# Side-chain swaps in a minibinder against protein-L-isoaspartate O-methyltransferase

The target was *Paludibacterium* protein-L-isoaspartate O-methyltransferase: MDFEQARFNMVEQQIRPWDVLDPTILDLLFHVKREDFVGEEQRALSFTDVELPLPNGSRMLQPKQEARMVQDLVLQPSDKVLEIGTGSGYVTALLAKLTEKVFSMECDAAMLASAAARLHQAGLDNVQLIEGNGLEGLEKQAPFNAIFVGGSVPVVPETLKQQLAIGGRMIVTVGDEPVMTVCLIRRESEANFTETKLYETVIPRLAGSEALQPERFVF

The starting binder had 66 residues: GRRRRRRRRRELERRRRKENLQFEMEVLQELEEKMENSDDPEKRALYAELIELLGAAVERNKNELQ

Co-folded model of the target and the binder:
């Protein structure tokens, strides 16, 4: 199977038509090999329009979601970035190629170790991986120019908002099935934030995000 | 003119979608062969999960071509 042809087809047939138009992002997808961030038995599926299973029961985002969310975060080369939910390490690699420094948090130690190995194999040395509860952010390294939340949450995490630098942006998918909204949150000043609703979707829930809603009704 | 160019664009986009669907169906066939040829219960369970996920995507993409 010709992986370079499959990568070309993925970009041209799945990703570009989904409003991923920034040439820098599209070019990046040809250089960061997605198949290197999945299990051996799943390599051909790395180019398909599915949410691939991860060993801990979570799932990767579809390729088009990864690409569009990275594009819509409007990253700058000098950015210091916080990623919540390292997962496979693929989005981590995209962020690292586009920015100065990436801190990436994952609560599952085995997944974090696998991502570390893949990122090292990819030659990325501007990434720091942290085992922990990503919803608490990373106060010692705050503030961040950009925050990428890798799974959906029921409400916008206030703790993460407060760790944005002035002028910083957070991309986060908010809501519950059957409809969630991808939002871009920008810190305009010490006290003021704006929220822009970008598009509607459904993506996997970020582990532990139920803690953002302390009361739940059970039927 | 314009009508001919718009028709050619739509034809190209449809061809690209068919090519992507064909790729997905080829991967699905390879997964089915791997599962049929494997005696490892953990690998068989993984292949079954991947077949189900990709099968759903194939059906979605077929419907979008209508």
């Amino acid at each position: 199977m010709d992986f370079e042809q499959a990568r070309f087809n993925m970009v041209e047939q799945q990703i570009r038509p989904w409003d991923v138009l920034d040439p820098t992002i599209l070019d990046l997808l040809f250089h960061v090999k997605r198949e290197d961030f999945v299990g051996e038995e799943q390599r051909a599926l790395s180019f398909t329009d599915v949410e691939l299973p991860l060993p801990n029961g979570s799932r990767m985002l579809q390729p088009k979601q990864e690409a569009r969310m990275v594009q819509d975060l409007v990253l700058q080369p000098s950015d210091k970035v916080l990623e919540i939910g390292t997962g496979s390490g693929y989005v981590t690699a995209l962020l690292a190629k586009l920015t100065e420094k990436v801190f990436s948090m994952e609560c599952d130690a085995a997944m974090l170790a696998s991502a570390a190995a893949r990122l090292h194999q990819a030659g990325l040395d501007n990434v720091q991986l942290i085992e922990g509860n990503g919803l608490e952010g990373l106060e010692k390294q705050a503030p961040f120019n950009a925050i990428f939340v890798g799974g959906s949450v029921p409400v916008v995490p206030e703790t993460l908002k407060q760790q944005l630098a002035i002028g910083g942006r957070m991309i986060v998918t908010v809501g519950d099935e059957p409809v969630m909204t991808v939002c871009l949150i920008r810190r305009e000043s010490e006290a003021n934030f704006t929220e822009t609703k970008l598009y509607e979707t459904v993506i996997p829930r970020l582990a532990g995000s139920e803690a953002l809603q302390p009361e739940r009704f059970v039927f | 003119g314009r009508r001919r160019r718009r028709r050619r664009r739509r034809e190209l986009e449809r061809r690209r979608r068919k090519e992507n669907l064909q790729f997905e169906m080829e991967v699905l066939q390879e997964l089915e062969e791997k599962m049929e040829n494997s005696d490892d219960p953990e690998k068989r369970a993984l292949y079954a999960e991947l077949i189900e996920l990709l099968g759903a995507a194939v059906e979605r993409n077929k419907n979008e071509l209508q």

The site comprised the target's N-terminal region, around Met1 to Gln14, and a helix and loop spanning Glu41 to Pro53. The binder's first helix met both regions, and its second lay along the latter. All structures and binding outcomes are computed, with no experimental measurements behind them.

## The Leu45 patch and the glutamine pair

In this binder, K43N + L50A was predicted to reduce binding sharply. Binder Lys43 had formed a salt bridge with target Glu41, while binder Leu50 had packed against target Gln42, Leu45 and Pro53. The mutant could not be placed reliably, perhaps because it lacked both the charge and the hydrophobic bulk.

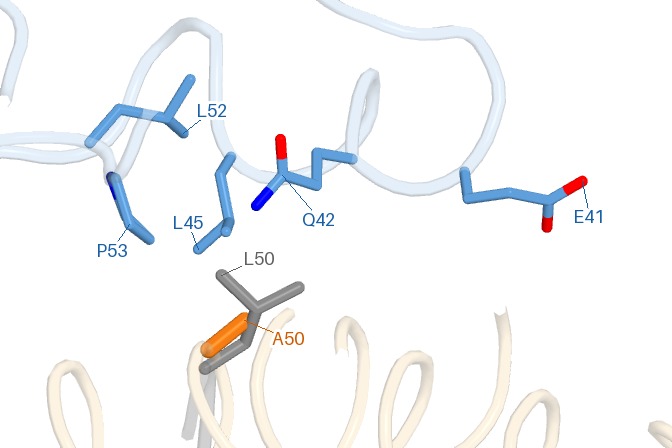
L50A beside target Gln42, Leu45 and Pro53, with the old side chain gray, the new one orange and target residues blue. The close-ups each come from a single predicted structure, whose polar contacts are dashed; the discussion ignores those that don't recur across predictions.

The predicted outcome of N20K + L54Y was a large loss. Binder Asn20 had hydrogen-bonded to target Gln13 and Gln14, and binder Leu54 had rested on target Thr48. No dependable pose emerged, and either larger side chain may have fitted poorly.

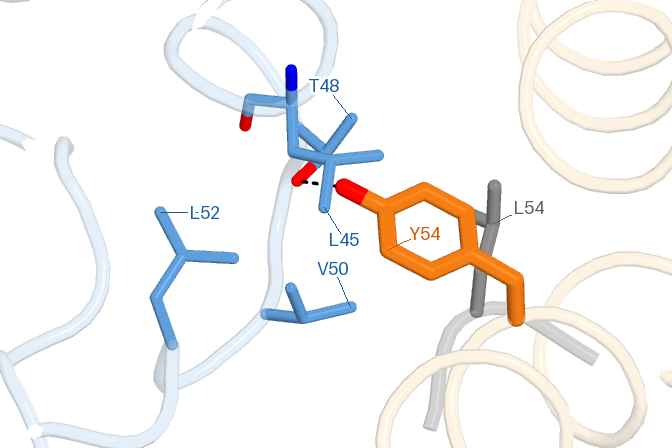
L54Y with target Leu45, Thr48, Val50 and Leu52.

The mutant N20H + E30Y + L54I was modelled as looser than the best design so far, still the starting binder. Its His20 kept a hydrogen bond to target Gln14 but lacked the backbone bond to Gln13. Binder Ile54 still met target Thr48, and binder Tyr30 packed on target Met1 and Ala44. Elsewhere, binder Tyr47 lost its hydrogen bond to target Glu41, so the added packing may not have offset the polar losses.

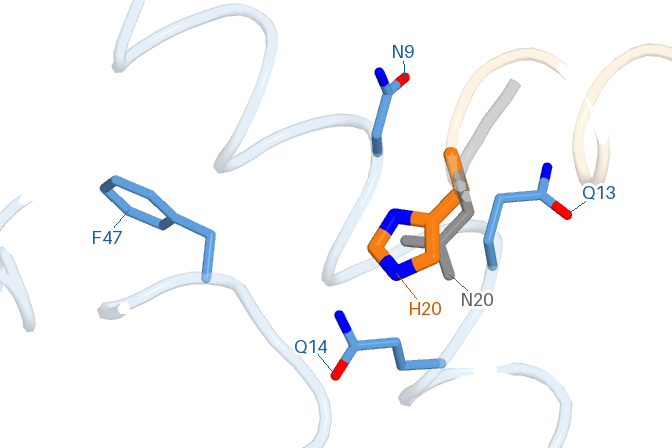
N20H with target Asn9, Gln13, Gln14 and Phe47.

## The Thr48–Pro53 loop

Adding L53V + R60Y was expected to make binding about the same. The shorter binder Val53 touched target Val50 instead of Pro53. Binder Tyr60 made no lasting contact, giving up arginine's salt bridge and hydrogen bond to target Asp49, which therefore appeared dispensable in this mutant.

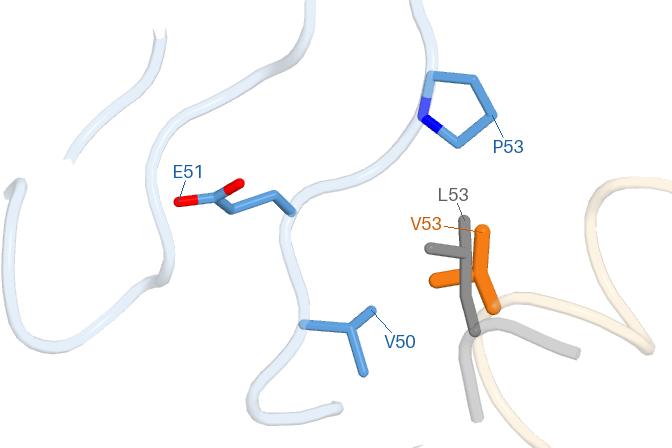
L53V with target Val50, Glu51 and Pro53.

L50V + L54R was predicted to reduce binding greatly. It shortened the binder leucine covering target Leu45 and Pro53 and put a charge in place of the one against target Thr48. No trustworthy pose was found, consistent with a need for nonpolar coverage here, although the swaps were not tested separately.

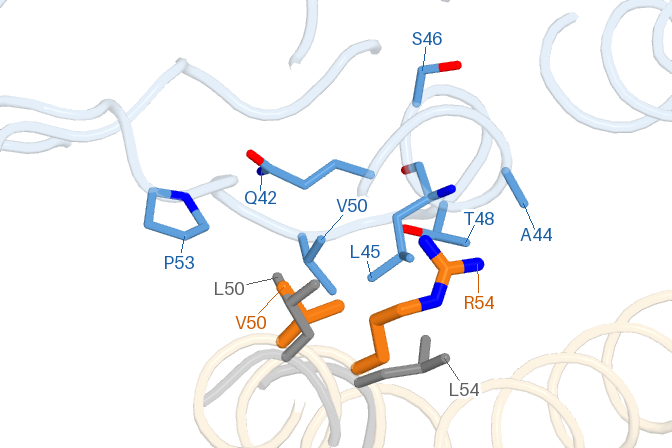
L50V + L54R laid onto the earlier design's pose, with target Gln42, Leu45, Thr48 and Pro53.

## The target's N-terminal helix and nearby contacts

For E13S + E19T, the computed outcome was an improvement, and this became the best design so far. Binder position 13 had no persistent contact before or after, while Thr19 grazed target Asn9 as well as Gln13. Elsewhere, binder Phe23 gained packing on target Ala44, and binder Glu24 a hydrogen bond to the backbone of target Asp49. Removing two negative charges near target Glu12 may have helped, but the swapped residues' own contacts explained little.

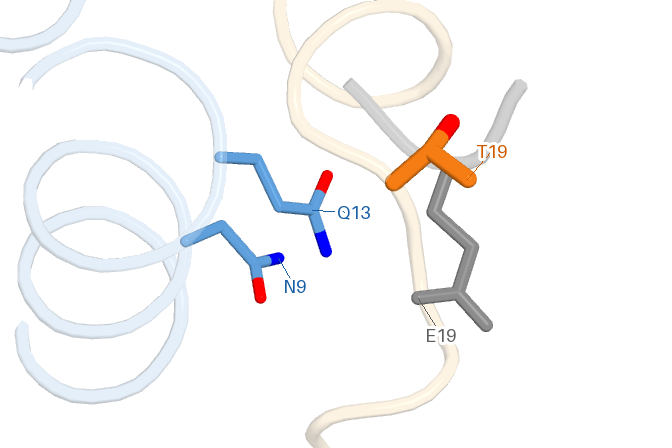
E19T with target Asn9 and Gln13.

R8Y + L12F was modelled as about level with the best design so far and was not kept. Neither binder position had held the target. Afterwards, Tyr8 only brushed target Glu12 and Arg16, and Phe12 remained unengaged, suggesting that these rings had little to pack against.

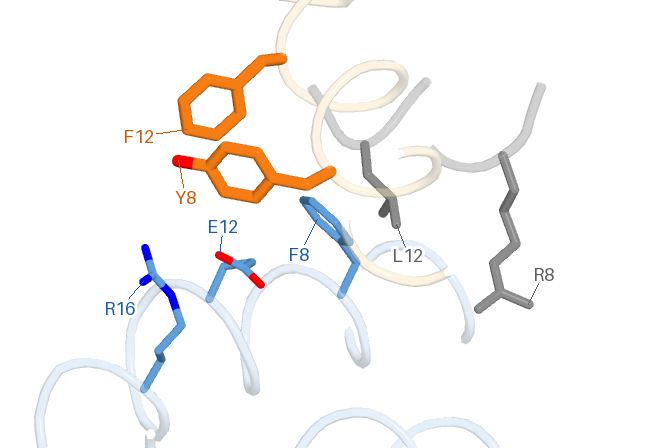
R8Y + L12F near target Phe8, Glu12 and Arg16, with the old binder laid onto the new pose.

Adding E24L + L28V was expected to leave binding essentially unchanged. Binder Leu24 still packed on target Thr48 but could not hydrogen-bond to the Asp49 backbone, and binder position 28 stayed out of contact. New contacts, including a salt bridge from binder Arg9 to target Asp27, may have balanced packing lost at target Met1 and Ala44.

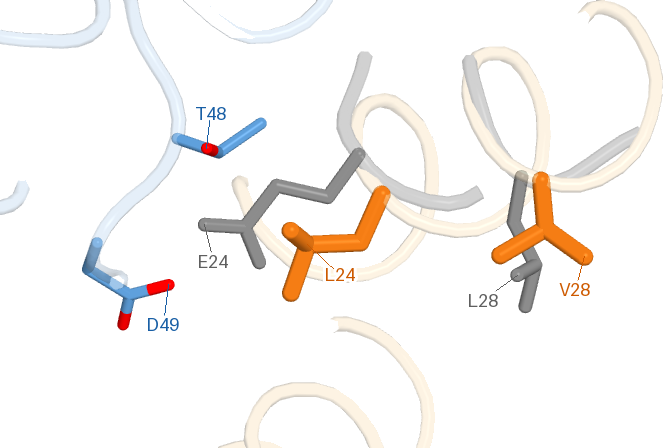
E24L + L28V with target Thr48 and Asp49.

In this binder, R16L + F23L + L31K was predicted to reduce binding severely. Binder Phe23 had spanned target Met1, Ala6, Ala44, Phe47 and Thr48, whereas leucine merely skimmed Asn9. Binder Leu16 packed on target Phe8, Glu12 and Gln13 but lacked arginine's backbone bond to Gln13. Binder Lys31 traded packing on target Leu45 for a salt bridge with Glu41. Losing the broad aromatic contact was a plausible cause, though not an isolated one.

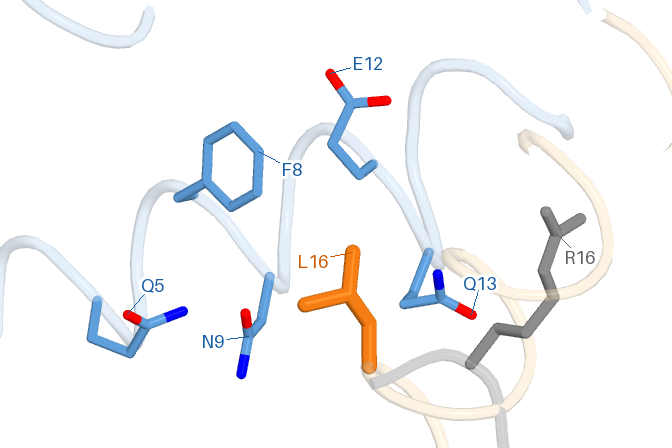
R16L with target Phe8, Glu12 and Gln13, the old binder laid onto the new pose.

## Glu41, Asp49 and their surroundings

The computed result of R8K + L53Y was a large loss. Binder position 8 remained out of contact. Binder Tyr53 extended leucine's packing on target Pro53 to Val50, Glu51 and Arg59, and hydrogen-bonded to the Glu51 backbone. These richer contacts did not explain the loss, although valine's earlier tolerance hinted that bulk was unwelcome here.

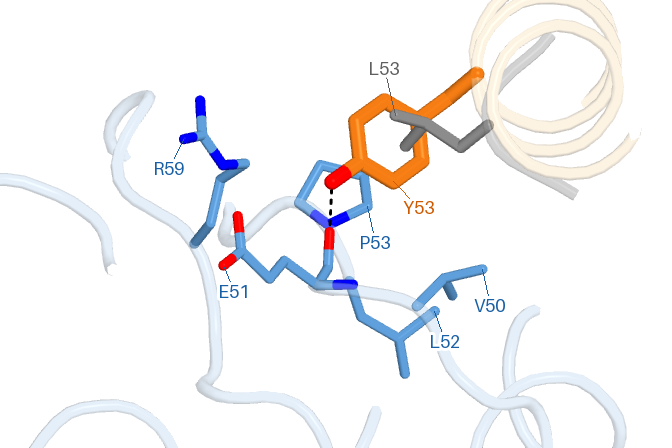
L53Y with target Val50, Glu51, Pro53 and Arg59.

K43Y + L46A + N61H was modelled as looser than the best design so far. Binder Tyr43 lacked the salt bridge to target Glu41, and binder Ala46 scarcely reached that residue, where leucine had packed. Binder His61 turned a marginal contact with target Asp49 into packing and a hydrogen bond, but binder Glu24 lost its hold on the same loop. The reduced grip on Glu41 may have contributed.

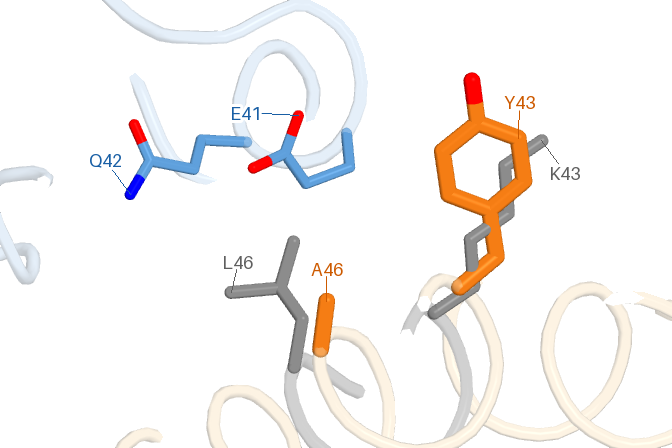
K43Y + L46A with target Glu41 and Gln42.

Adding T19Q + E24L was expected to make binding weaker. Binder Gln19 only grazed target Asn9, and binder Leu24 again lacked the bond to target Asp49. Binder Asn20 also lost its backbone bond to target Gln13, and binder Phe23 left target Ala44 and Phe47. Since E24L had been tolerated alongside L28V, its effect may have depended on the accompanying swap.

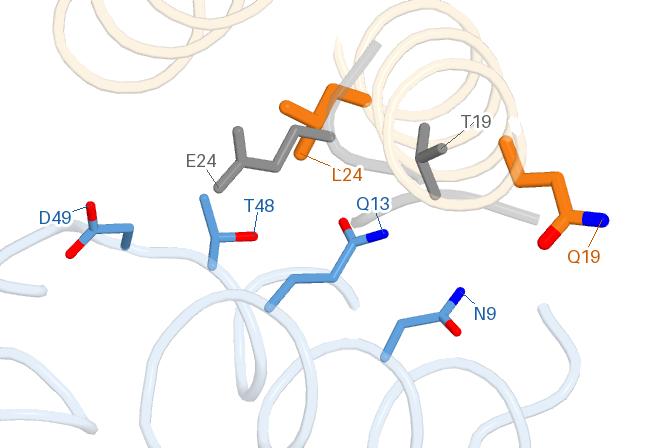
T19Q + E24L with target Asn9, Gln13, Thr48 and Asp49.

K34I + R60F was predicted to reduce binding. Binder Lys34 had lightly touched target Glu41, and binder Arg60 had paired with target Asp49; neither replacement made steady contact. Because an aromatic residue at 60 had been tolerated before, the lost salt bridge alone was an unlikely explanation. Removing both positive charges from an acidic site may have mattered more.

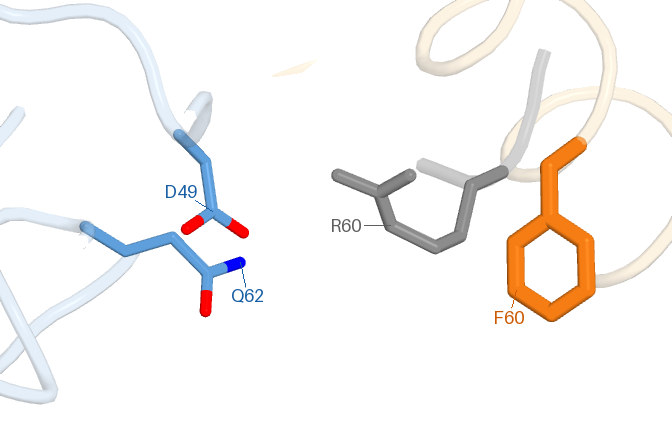
R60F with target Asp49 and Gln62.

## Polar contacts at Asn9 and Glu41

The predicted outcome of T19Q + N20D + Y47L was an improvement, making this the best design so far. Binder Gln19 and Asp20 both hydrogen-bonded to target Asn9, whose amide can donate a hydrogen bond to a carboxylate, and binder Ser13 now bonded to target Gln13. This network may have outweighed several losses: binder position 20 released target Gln13, Gln14 and Phe47, binder Leu47 lacked tyrosine's bond to target Glu41, and binder Phe23 left target Ala44, Phe47 and Thr48. T19Q had appeared in a weaker mutant, so credit belonged to the combination.

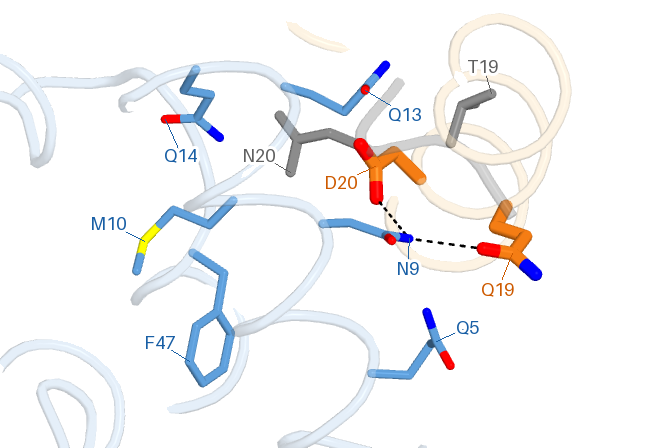
T19Q + N20D with target Asn9, Gln13, Gln14 and Phe47.

E36A + L46E was modelled as roughly indistinguishable from the best design so far. Binder position 36 made no steady contact either way. Binder Glu46 packed on target Glu41 as leucine had, despite their like charges, perhaps through its aliphatic stem.

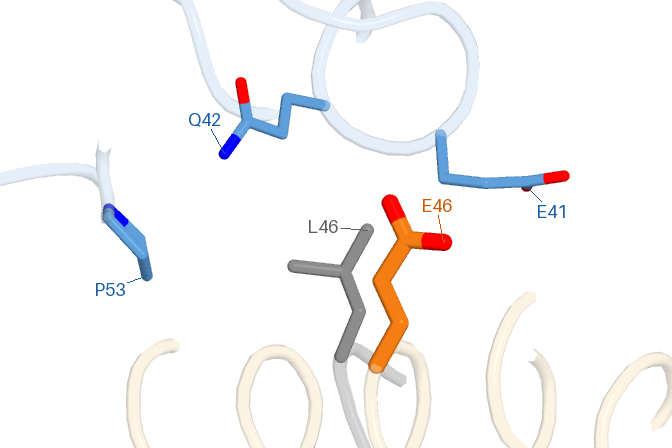
L46E with target Glu41, Gln42 and Pro53.

Adding R3S + R8T + L46E was expected to make binding little different. Binder positions 3 and 8 stayed clear of the target, and binder Glu46 again lay against target Glu41, suggesting that position 46 did not require a wholly nonpolar side chain.

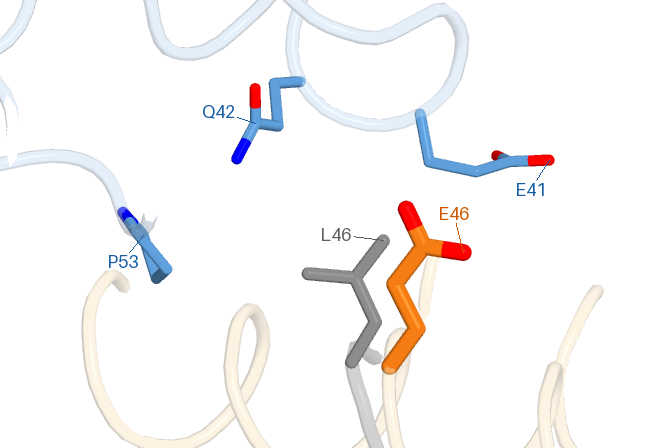
L46E in this mutant, beside target Glu41, Gln42 and Pro53.

## What the target wants from a binder

The best design overall carried E13S + E19Q + N20D + Y47L relative to the start, with tighter predicted binding and a confidently modelled interface: GRRRRRRRRRELSRRRRKQDLQFEMEVLQELEEKMENSDDPEKRALLAELIELLGAAVERNKNELQ

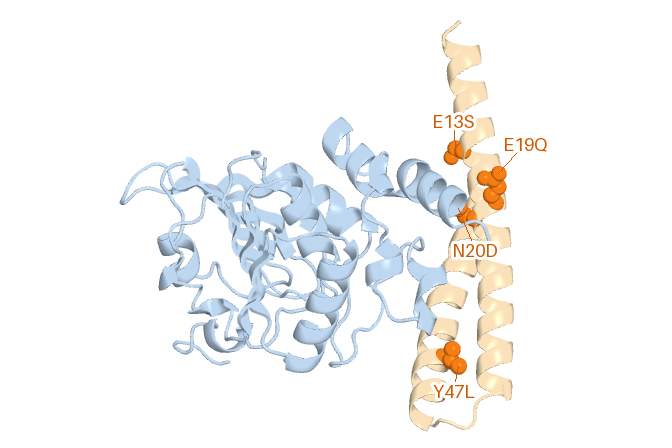
The final complex, with the target pale blue, the binder pale orange and side chains differing from the start as orange spheres.

The predictions favored nonpolar anchors, although every mutant changed several residues and single assignments remain inferences. Binder Phe23 supplied a ring against target Met1, Phe3 and Ala6, and Val27 covered target Ala44. Binder Leu50 and Leu54 met target Leu45, with Leu50 also reaching Pro53.

Around these anchors, the predictions favored hydrogen-bonding side chains: binder Gln19 and Asp20 together at target Asn9, and binder Ser13 at target Gln13, with binder Arg16 packed alongside. They also favored keeping binder Lys34 and Lys43 opposite target Glu41, and leucine or glutamate at binder position 46. Binder Arg60 bonded to the target Asp49 backbone but seemed more replaceable.

The swaps to avoid were those in mutants predicted to bind much more weakly, particularly smaller residues at binder positions 23 or 50, lysine at 20, tyrosine at 53, and tyrosine or arginine at 54. Additional contacts alone were no guarantee of better predicted binding.